The binder covered a surface of a bacterial Cupin 2 conserved barrel domain protein where β-strands meet a series of loops, presenting small hydrophobic side chains among polar groups.

Target sequence: MAFALLLKVKDSMRTLPLALLSLLLLSGAQAQTTTATAAPNVAPGLSISHAGVRPVVAGSPKFFTGNAKVEQLFPVSAPSRVSGGIVTFAPGARSAWHTHPLGQVLIITAGTGRVQMEGGPIQVVHVGDVVIIPAHVKHWHGAAPDSSMSHIAIQDNLDGDAVDWLEPVTDQQYNGGK

Starting minibinder, 68 residues: QESEEAKDLEQQIEMLLNQASSAEDQAELQQIRDLFQEAKKGGKMNKETLKEIRKLLEDYLRDNQNFI

This is the structural model for those sequences.
């Protein structure tokens, strides 16, 4: 428990050290406070995030085996806690094993996929299928061996966390082995 | 015009800033927003500047794949 919590905090801190953060807090009398007063955003109301212009990035080899492309659709926007993304997997590509603190919903939008929870069978999914993954269930998902696959992923965030990444899915596991 | 892409990138930067929970992420995204706003103010939102800003945002997203 303590290790996992420590690793999560480390994963969120990519720049230089807490020392800089502490320094800011020491000047705390002042420096501070402010800022959140950013000018009001543009006119309130709905926002449209247009397809085709959002960045698409390669899935990190820490989290994916094979070629995957990841596109964030929307981040969390309070008071909502939901975030959304698209992952597109080349044939045979898949995520690492992972869990979601509040679960995940996958909506298959193209191709043929594979999903598996720890201890369960690999299940094949097709366009239009919806995969509902309960909180803390260790699982993976990816493309079939002979087809690409794309899905929307929708998950709630708990205190800024949507996912806990675990070990890579081996070829033996991907092919139905243990 | 390129201004549609610029509007979409600006919106994406603002949405990410509103969600960012760590000071580290906020600082990184703020630097990207500052670059965007400086280019916008200077009338320098050309194709090359948009490409640079998109690359910075891509680098951020590559390092932050905890949204899926």
């Amino acid at each position: 428990m303590a290790f996992a919590l420590l690793l999560k905090v480390k994963d969120s801190m990519r720049t230089l050290p807490l020392a800089l953060l502490s320094l800011l807090l020491l000047s705390g009398a002042q420096a501070q406070t402010t800022t959140a007063t950013a000018a009001p955003n543009v006119a309130p109301g709905l926002s449209i995030s247009h397809a085709g212009v959002r960045p698409v990035v390669a899935g990190s080899p820490k989290f994916f085996t094979g070629n995957a492309k990841v596109e964030q659709l929307f981040p969390v926007s309070a008071p909502s806690r939901v975030s959304g993304g698209i992952v597109t997997f080349a044939p045979g590509a898949r995520s690492a094993w992972h869990t979601h603190p509040l679960g995940q919903v996958l909506i298959i939008t193209a191709g043929t996929g594979r999903v598996q929870m720890e201890g369960g069978p690999i299940q094949v999914v097709h366009v239009g299928d919806v995969v509902i993954i309960p909180a803390h269930v260790k699982h993976w998902h990816g493309a079939a061996p002979d087809s690409s696959m794309s899905h929307i992923a929708i998950q709630d965030n708990l205190d800024g966390d949507a996912v806990d990444w675990l070990e890579p899915v081996t070829d033996q596991q991907y092919n139905g082995g243990k | 015009q390129e201004s549609e892409e610029a509007k979409d990138l600006e919106q994406q930067i603002e949405m990410l800033l509103n969600q960012a929970s760590s000071a580290e992420d906020q600082a990184e995204l703020q630097q990207i927003r500052d670059l965007f706003q400086e280019a916008k103010k200077g009338g320098k939102m050309n194709k090359e500047t948009l490409k640079e800003i998109r690359k910075l945002l891509e680098d951020y997203l590559r390092d932050n794949q905890n949204f899926i």

Binder helix 1 ran from target His50 to Pro75, helix 3 lay over target Pro55 and Val57, and the C-terminal tail reached the strands around target Val70. All structures and binding effects described here were computed, not measured. Each mutant was built from the incumbent, the best design so far, and compared with it.

## Mutant 1: Leu16Asn

In essence, Leu16Asn pushed predicted binding upward. On helix 1, leucine had rested against target Pro75, whereas asparagine hydrogen-bonded to target Gln72, suggesting that an amide partner suited this spot. Binder Phe67 also exchanged its backbone hydrogen bond to target Ser83 for one to Gly85. The mutant became the incumbent.

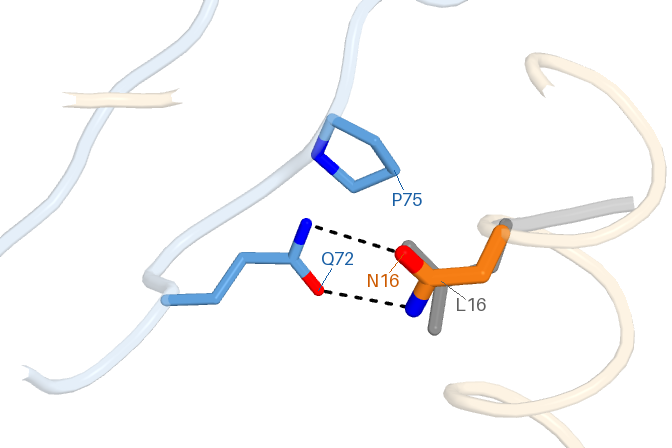
Leu16Asn, with the old side chain gray, the new one orange, and target Gln72 and Pro75 blue. Throughout, dashed lines are the polar contacts of just the one model drawn; the discussion ignores those that don't recur across predictions.

## Mutant 2: Arg54His, Phe67Val, Ile68Val

The computed effect of Arg54His, Phe67Val and Ile68Val was roughly neutral. On helix 3, histidine lost arginine's hydrogen bond to the target Val53 backbone. The pose shifted, and the smaller tail residues still found partners: target Val70 and Gly85 for Val67, and Phe64, His98 and Trp165 for Val68. This repacking may have offset the losses. The incumbent stood.

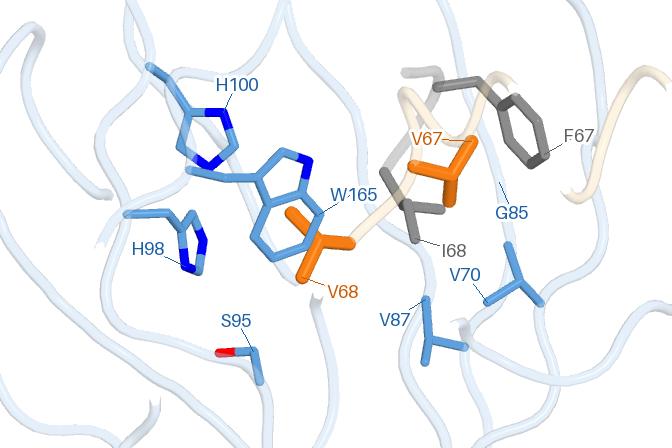
Phe67Val and Ile68Val with target Val70, Gly85, His98 and Trp165.

## Mutant 3: Ile32Ala, Asn66Asp

Carrying Ile32Ala and Asn66Asp, the design was predicted to bind far more strongly than the incumbent. Position 32, on helix 2, had no stable target contact before or after, and tail position 66 only skimmed the surface. Binder Asp8 gained a hydrogen bond to the target His50 backbone, but the contacts did not explain so large a gain. Both mutations were kept.

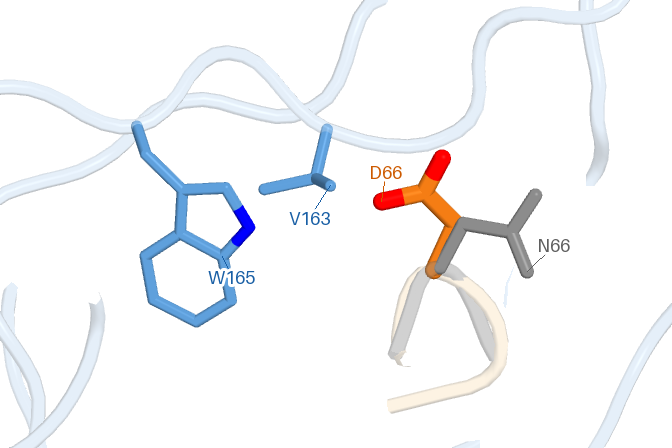
Asn66Asp with target Val163 and Trp165.

## Mutant 4: Gln12Met, Leu61Arg

With Gln12Met and Leu61Arg, modelled binding suffered badly. Methionine traded a hydrogen bond to target Gln72 for packing against Arg54 and Pro55. On helix 3, arginine bonded to target Gln72 but left Pro55, as did binder Leu57, and the tail lost its hold on target Gly85. A charged group may have fitted poorly in leucine's largely nonpolar site, although neither mutation was tested alone. Both were discarded.

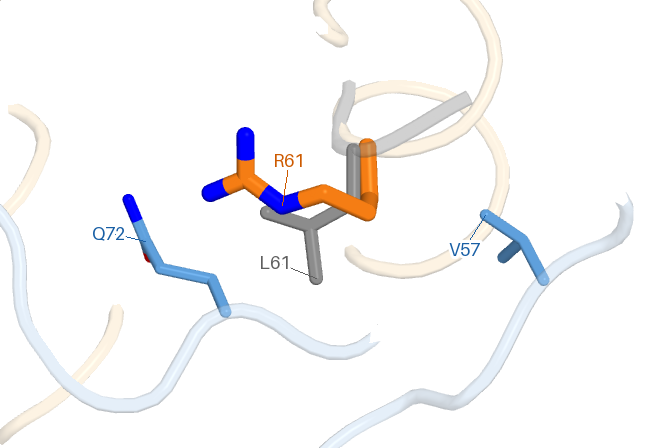
Leu61Arg with target Val57 and Gln72, the old binder superimposed on the new pose.

## Mutant 5: Phe67Asn

Predicted affinity after Phe67Asn was reduced. The ring had lain across target Val70, Glu71 and Gln72, while the residue's backbone bonded to Gly85 and Gln155. Asparagine kept none of this, and neighbouring Ile68 lost target Phe64 and Gly85. A hydrophobic side chain probably helped seat the tail on the strands. Phe67 was retained.

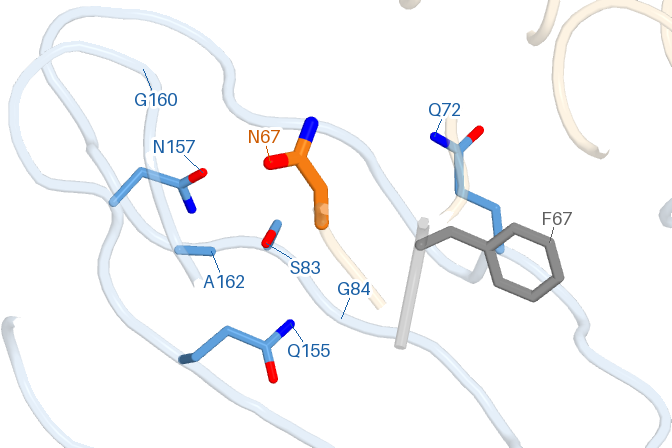
Phe67Asn with target Gln72, Ser83, Gln155 and Asn157.

## Mutant 6: Asp8Asn, Gln12Ser

Asp8Asn and Gln12Ser moved predicted binding essentially nowhere. On helix 1, Asn8 kept the hydrogen bond to the target His50 backbone but lost the one to its side chain, and the short Ser12 scarcely reached target Gln72. Both lost bonds seemed dispensable here, though new packing of binder Ile68 against target Trp165 may have compensated. The incumbent remained.

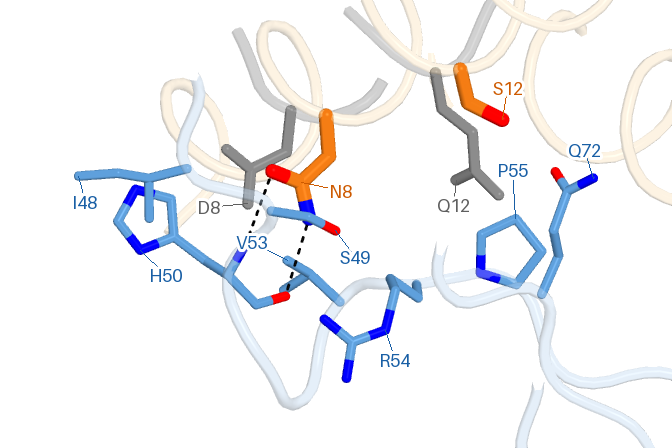
Asp8Asn and Gln12Ser with target Ser49, His50, Val53 and Gln72.

## Mutant 7: Glu58Ala

Glu58Ala was about neutral in its computed effect. The helix 3 glutamate had leaned on target Pro55 and Val57, which alanine merely grazed. Neither offers a charged partner to a carboxylate, so the original contact was probably worth little. The mutation was not adopted.

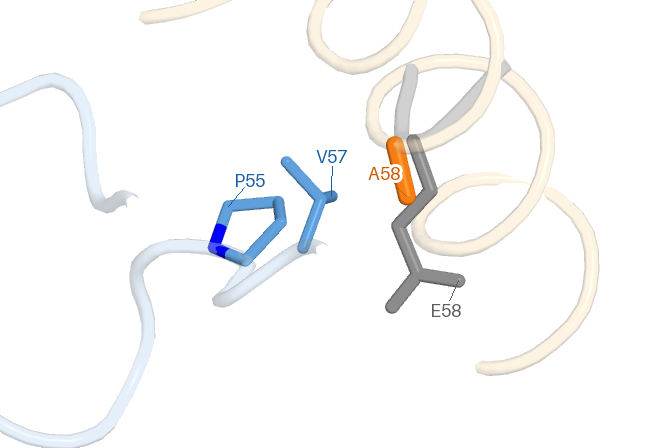
Glu58Ala with target Pro55 and Val57.

## Mutant 8: Leu9Ile

Carrying Leu9Ile, the design was expected to bind much as the incumbent did. Isoleucine, on helix 1, settled against target Pro55, which leucine had only brushed. The closer contact between similarly nonpolar groups brought no evident benefit, and Leu9 stayed.

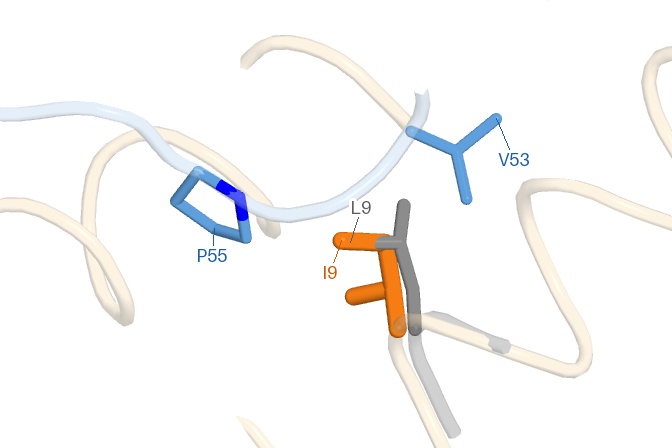
Leu9Ile with target Val53 and Pro55.

## Mutant 9: Gln11Glu, Leu57Phe, Arg62Pro

With Gln11Glu, Leu57Phe and Arg62Pro, predicted binding suffered severely. Binder Gln11 had lightly touched target Ser47 to Ser49, Leu57 had met Pro55, and Arg62 had met Val57. The mutant could not be placed reliably, so its contacts were unknown. Proline may have disrupted helix 3, but the added bulk or charge could also have contributed. All were rejected.

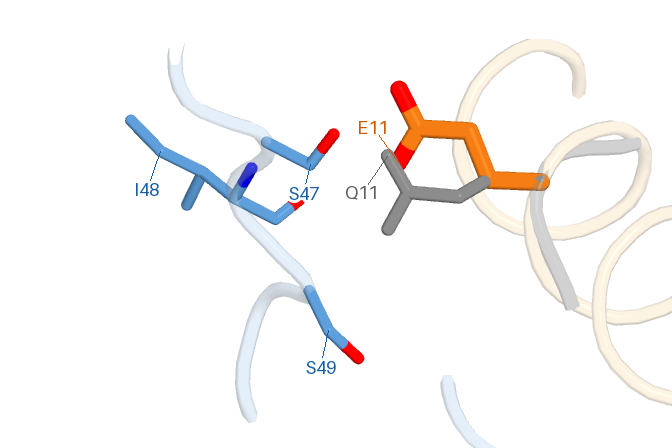
Gln11Glu with target Ser47, Ile48 and Ser49, the mutant superimposed on the incumbent's pose.

## Mutant 10: Gln11Thr, Met15Leu

Computed affinity after Gln11Thr and Met15Leu was lower. On helix 1, position 11 remained at the fringe near target Ser47, and leucine met target Pro75 just as methionine had. The pose shifted, but the local contacts offered no clear cause for the decline. The incumbent held.

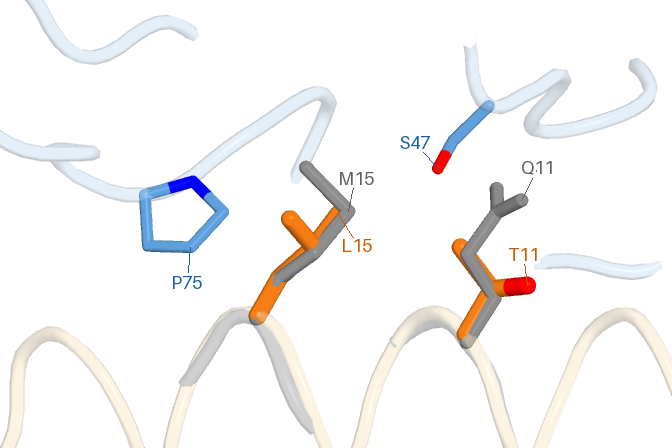
Gln11Thr and Met15Leu with target Ser47 and Pro75, the old binder superimposed on the new pose.

## Mutant 11: Met15Arg, Glu58Arg, Gln65Tyr

Together, Met15Arg, Glu58Arg and Gln65Tyr pushed predicted binding sharply downward. Arg15 added a hydrogen bond to target Ser47, and Arg58 extended to target Val56. In the tail, Tyr65 preserved the bonds to the target Ala58 and Ser60 backbone and reached Phe64 and Trp165. Binder Leu61 lost target Val57, but the generally richer contacts did not account for the fall. None of the mutations was kept.

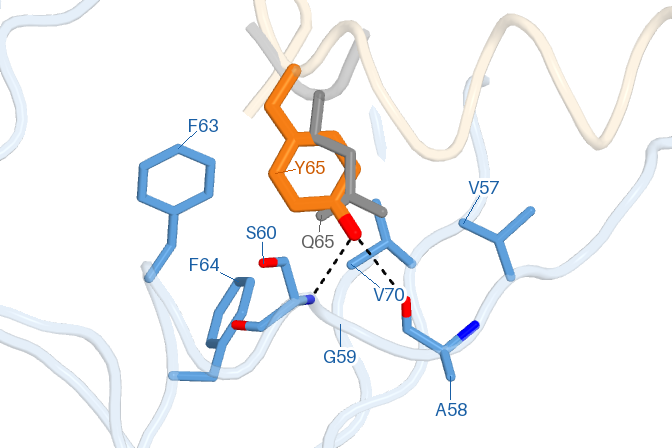
Gln65Tyr with target Ala58, Ser60, Phe63 and Phe64.

## Mutant 12: Gln12Leu, Asn16Met

The modelled effect of Gln12Leu and Asn16Met was strongly unfavorable. Both original amides had hydrogen-bonded to target Gln72. Leu12 turned to target Arg54 and Pro55, Met16 made only glancing contact, and the tail lost target Gly85 and Val87. As with mutant 1, the result suggested that Gln72 was best met by a polar partner on helix 1. The pair was dropped.

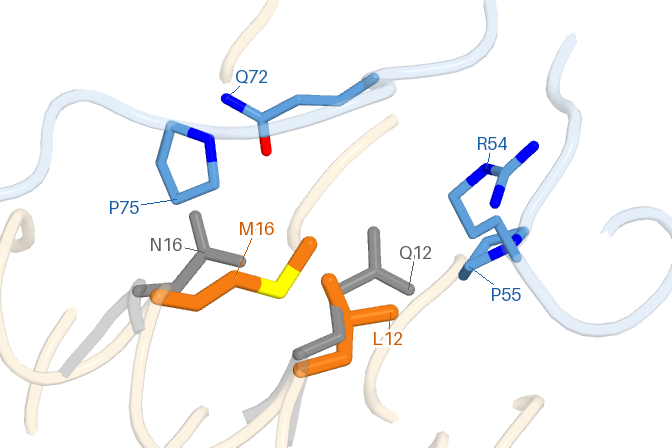
Gln12Leu and Asn16Met with target Arg54, Pro55, Gln72 and Pro75.

## Mutant 13: Glu58Asp, Asp66Phe, Phe67Leu

Carrying Glu58Asp, Asp66Phe and Phe67Leu, the design was predicted to be a far weaker binder. Asp58 kept target Val57 but lost Pro55, and Phe66 found no firm seat. Leu67 moved from target Val70 and Glu71 toward Ser83 and Gly84, losing the backbone bond to Gly85. An unburied ring or the rearranged tail could have been costly, but their effects were inseparable. The incumbent stood.

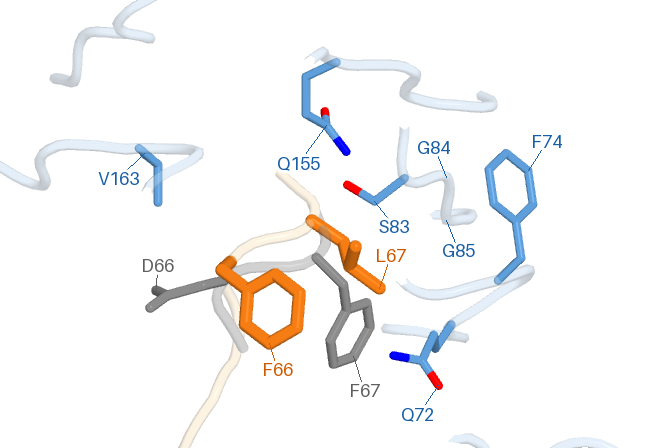
Asp66Phe and Phe67Leu with target Gln72, Ser83, Gly85 and Gln155.

## Mutant 14: Met15Leu, Glu58Gly, Arg62Tyr

With Met15Leu, Glu58Gly and Arg62Tyr, predicted binding improved. Leu15 stayed on target Pro75, while Gly58 largely withdrew from target Pro55 and Val57. Where arginine had packed against target Val57 alone, Tyr62 also covered Ala58 and Ser60. A flat ring along this loop was a plausible source of the gain, though no mutant isolated it. All three mutations entered the incumbent.

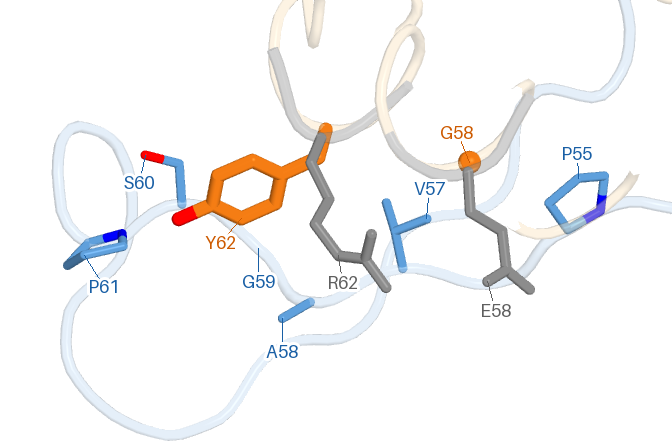
Arg62Tyr and Glu58Gly with target Pro55, Val57, Ala58 and Ser60.

## Mutant 15: Glu4Gln, Gln12Leu, Ala23Pro

Expected affinity after Glu4Gln, Gln12Leu and Ala23Pro was about unchanged. Gln4 still touched target His50 without glutamate's hydrogen bond, Leu12 exchanged the bond to target Gln72 for packing against Arg54, and position 23, on helix 2, remained outside the interface. Tolerance of Leu12 alongside Asn16 suggested that mutant 12 had suffered from losing Asn16, or both amides at once. The mutations were not adopted.

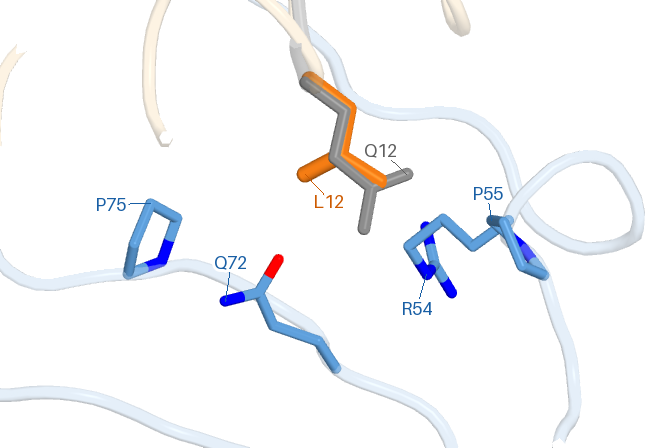
Gln12Leu with target Arg54, Pro55, Gln72 and Pro75.

## The resulting design

Mutant 14 was the best overall, combining Met15Leu, Leu16Asn, Ile32Ala, Glu58Gly, Arg62Tyr and Asn66Asp. It was predicted to bind far better than the starting design, with a confidently modelled interface.

Final sequence: QESEEAKDLEQQIELNLNQASSAEDQAELQQARDLFQEAKKGGKMNKETLKEIRKLLGDYLYDNQDFI

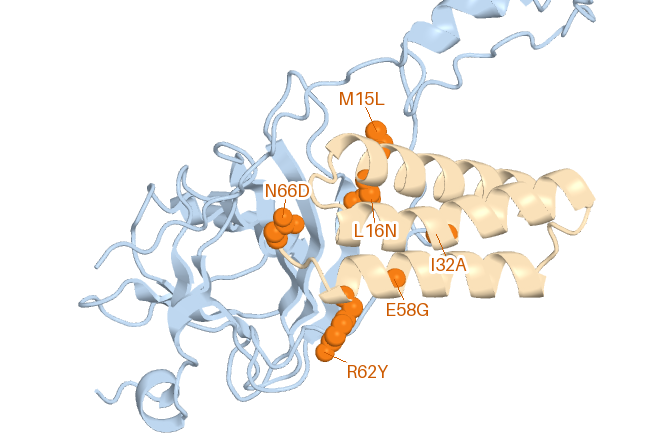
The final complex, with the target pale blue, the binder pale orange, and side chains that differ from the start as orange spheres.

On helix 1, the predictions favored a small amide at position 16 to hydrogen-bond with target Gln72, while positions 4, 8, 9 and 12 tolerated some change. On helix 3, they favored leucines at 57 and 61 against target Pro55 and, in combination with Leu15 and Gly58, tyrosine at 62 along the target loop from Val57 to Ser60. Position 58 needed little side chain.

The favored tail had Gln65 bonding to that loop's backbone and hydrophobic residues at 67 and 68 over the strands around target Val70 and Gly85. Asp66 and Ala32 jointly gave the largest predicted gain, so they were best kept as a pair.

The predictions argued against asparagine at 67 and against making both 12 and 16 nonpolar. More tentatively, since these came with other mutations, they disfavored arginine at 61, proline at 62, and aromatic rings at 57, 65 or 66.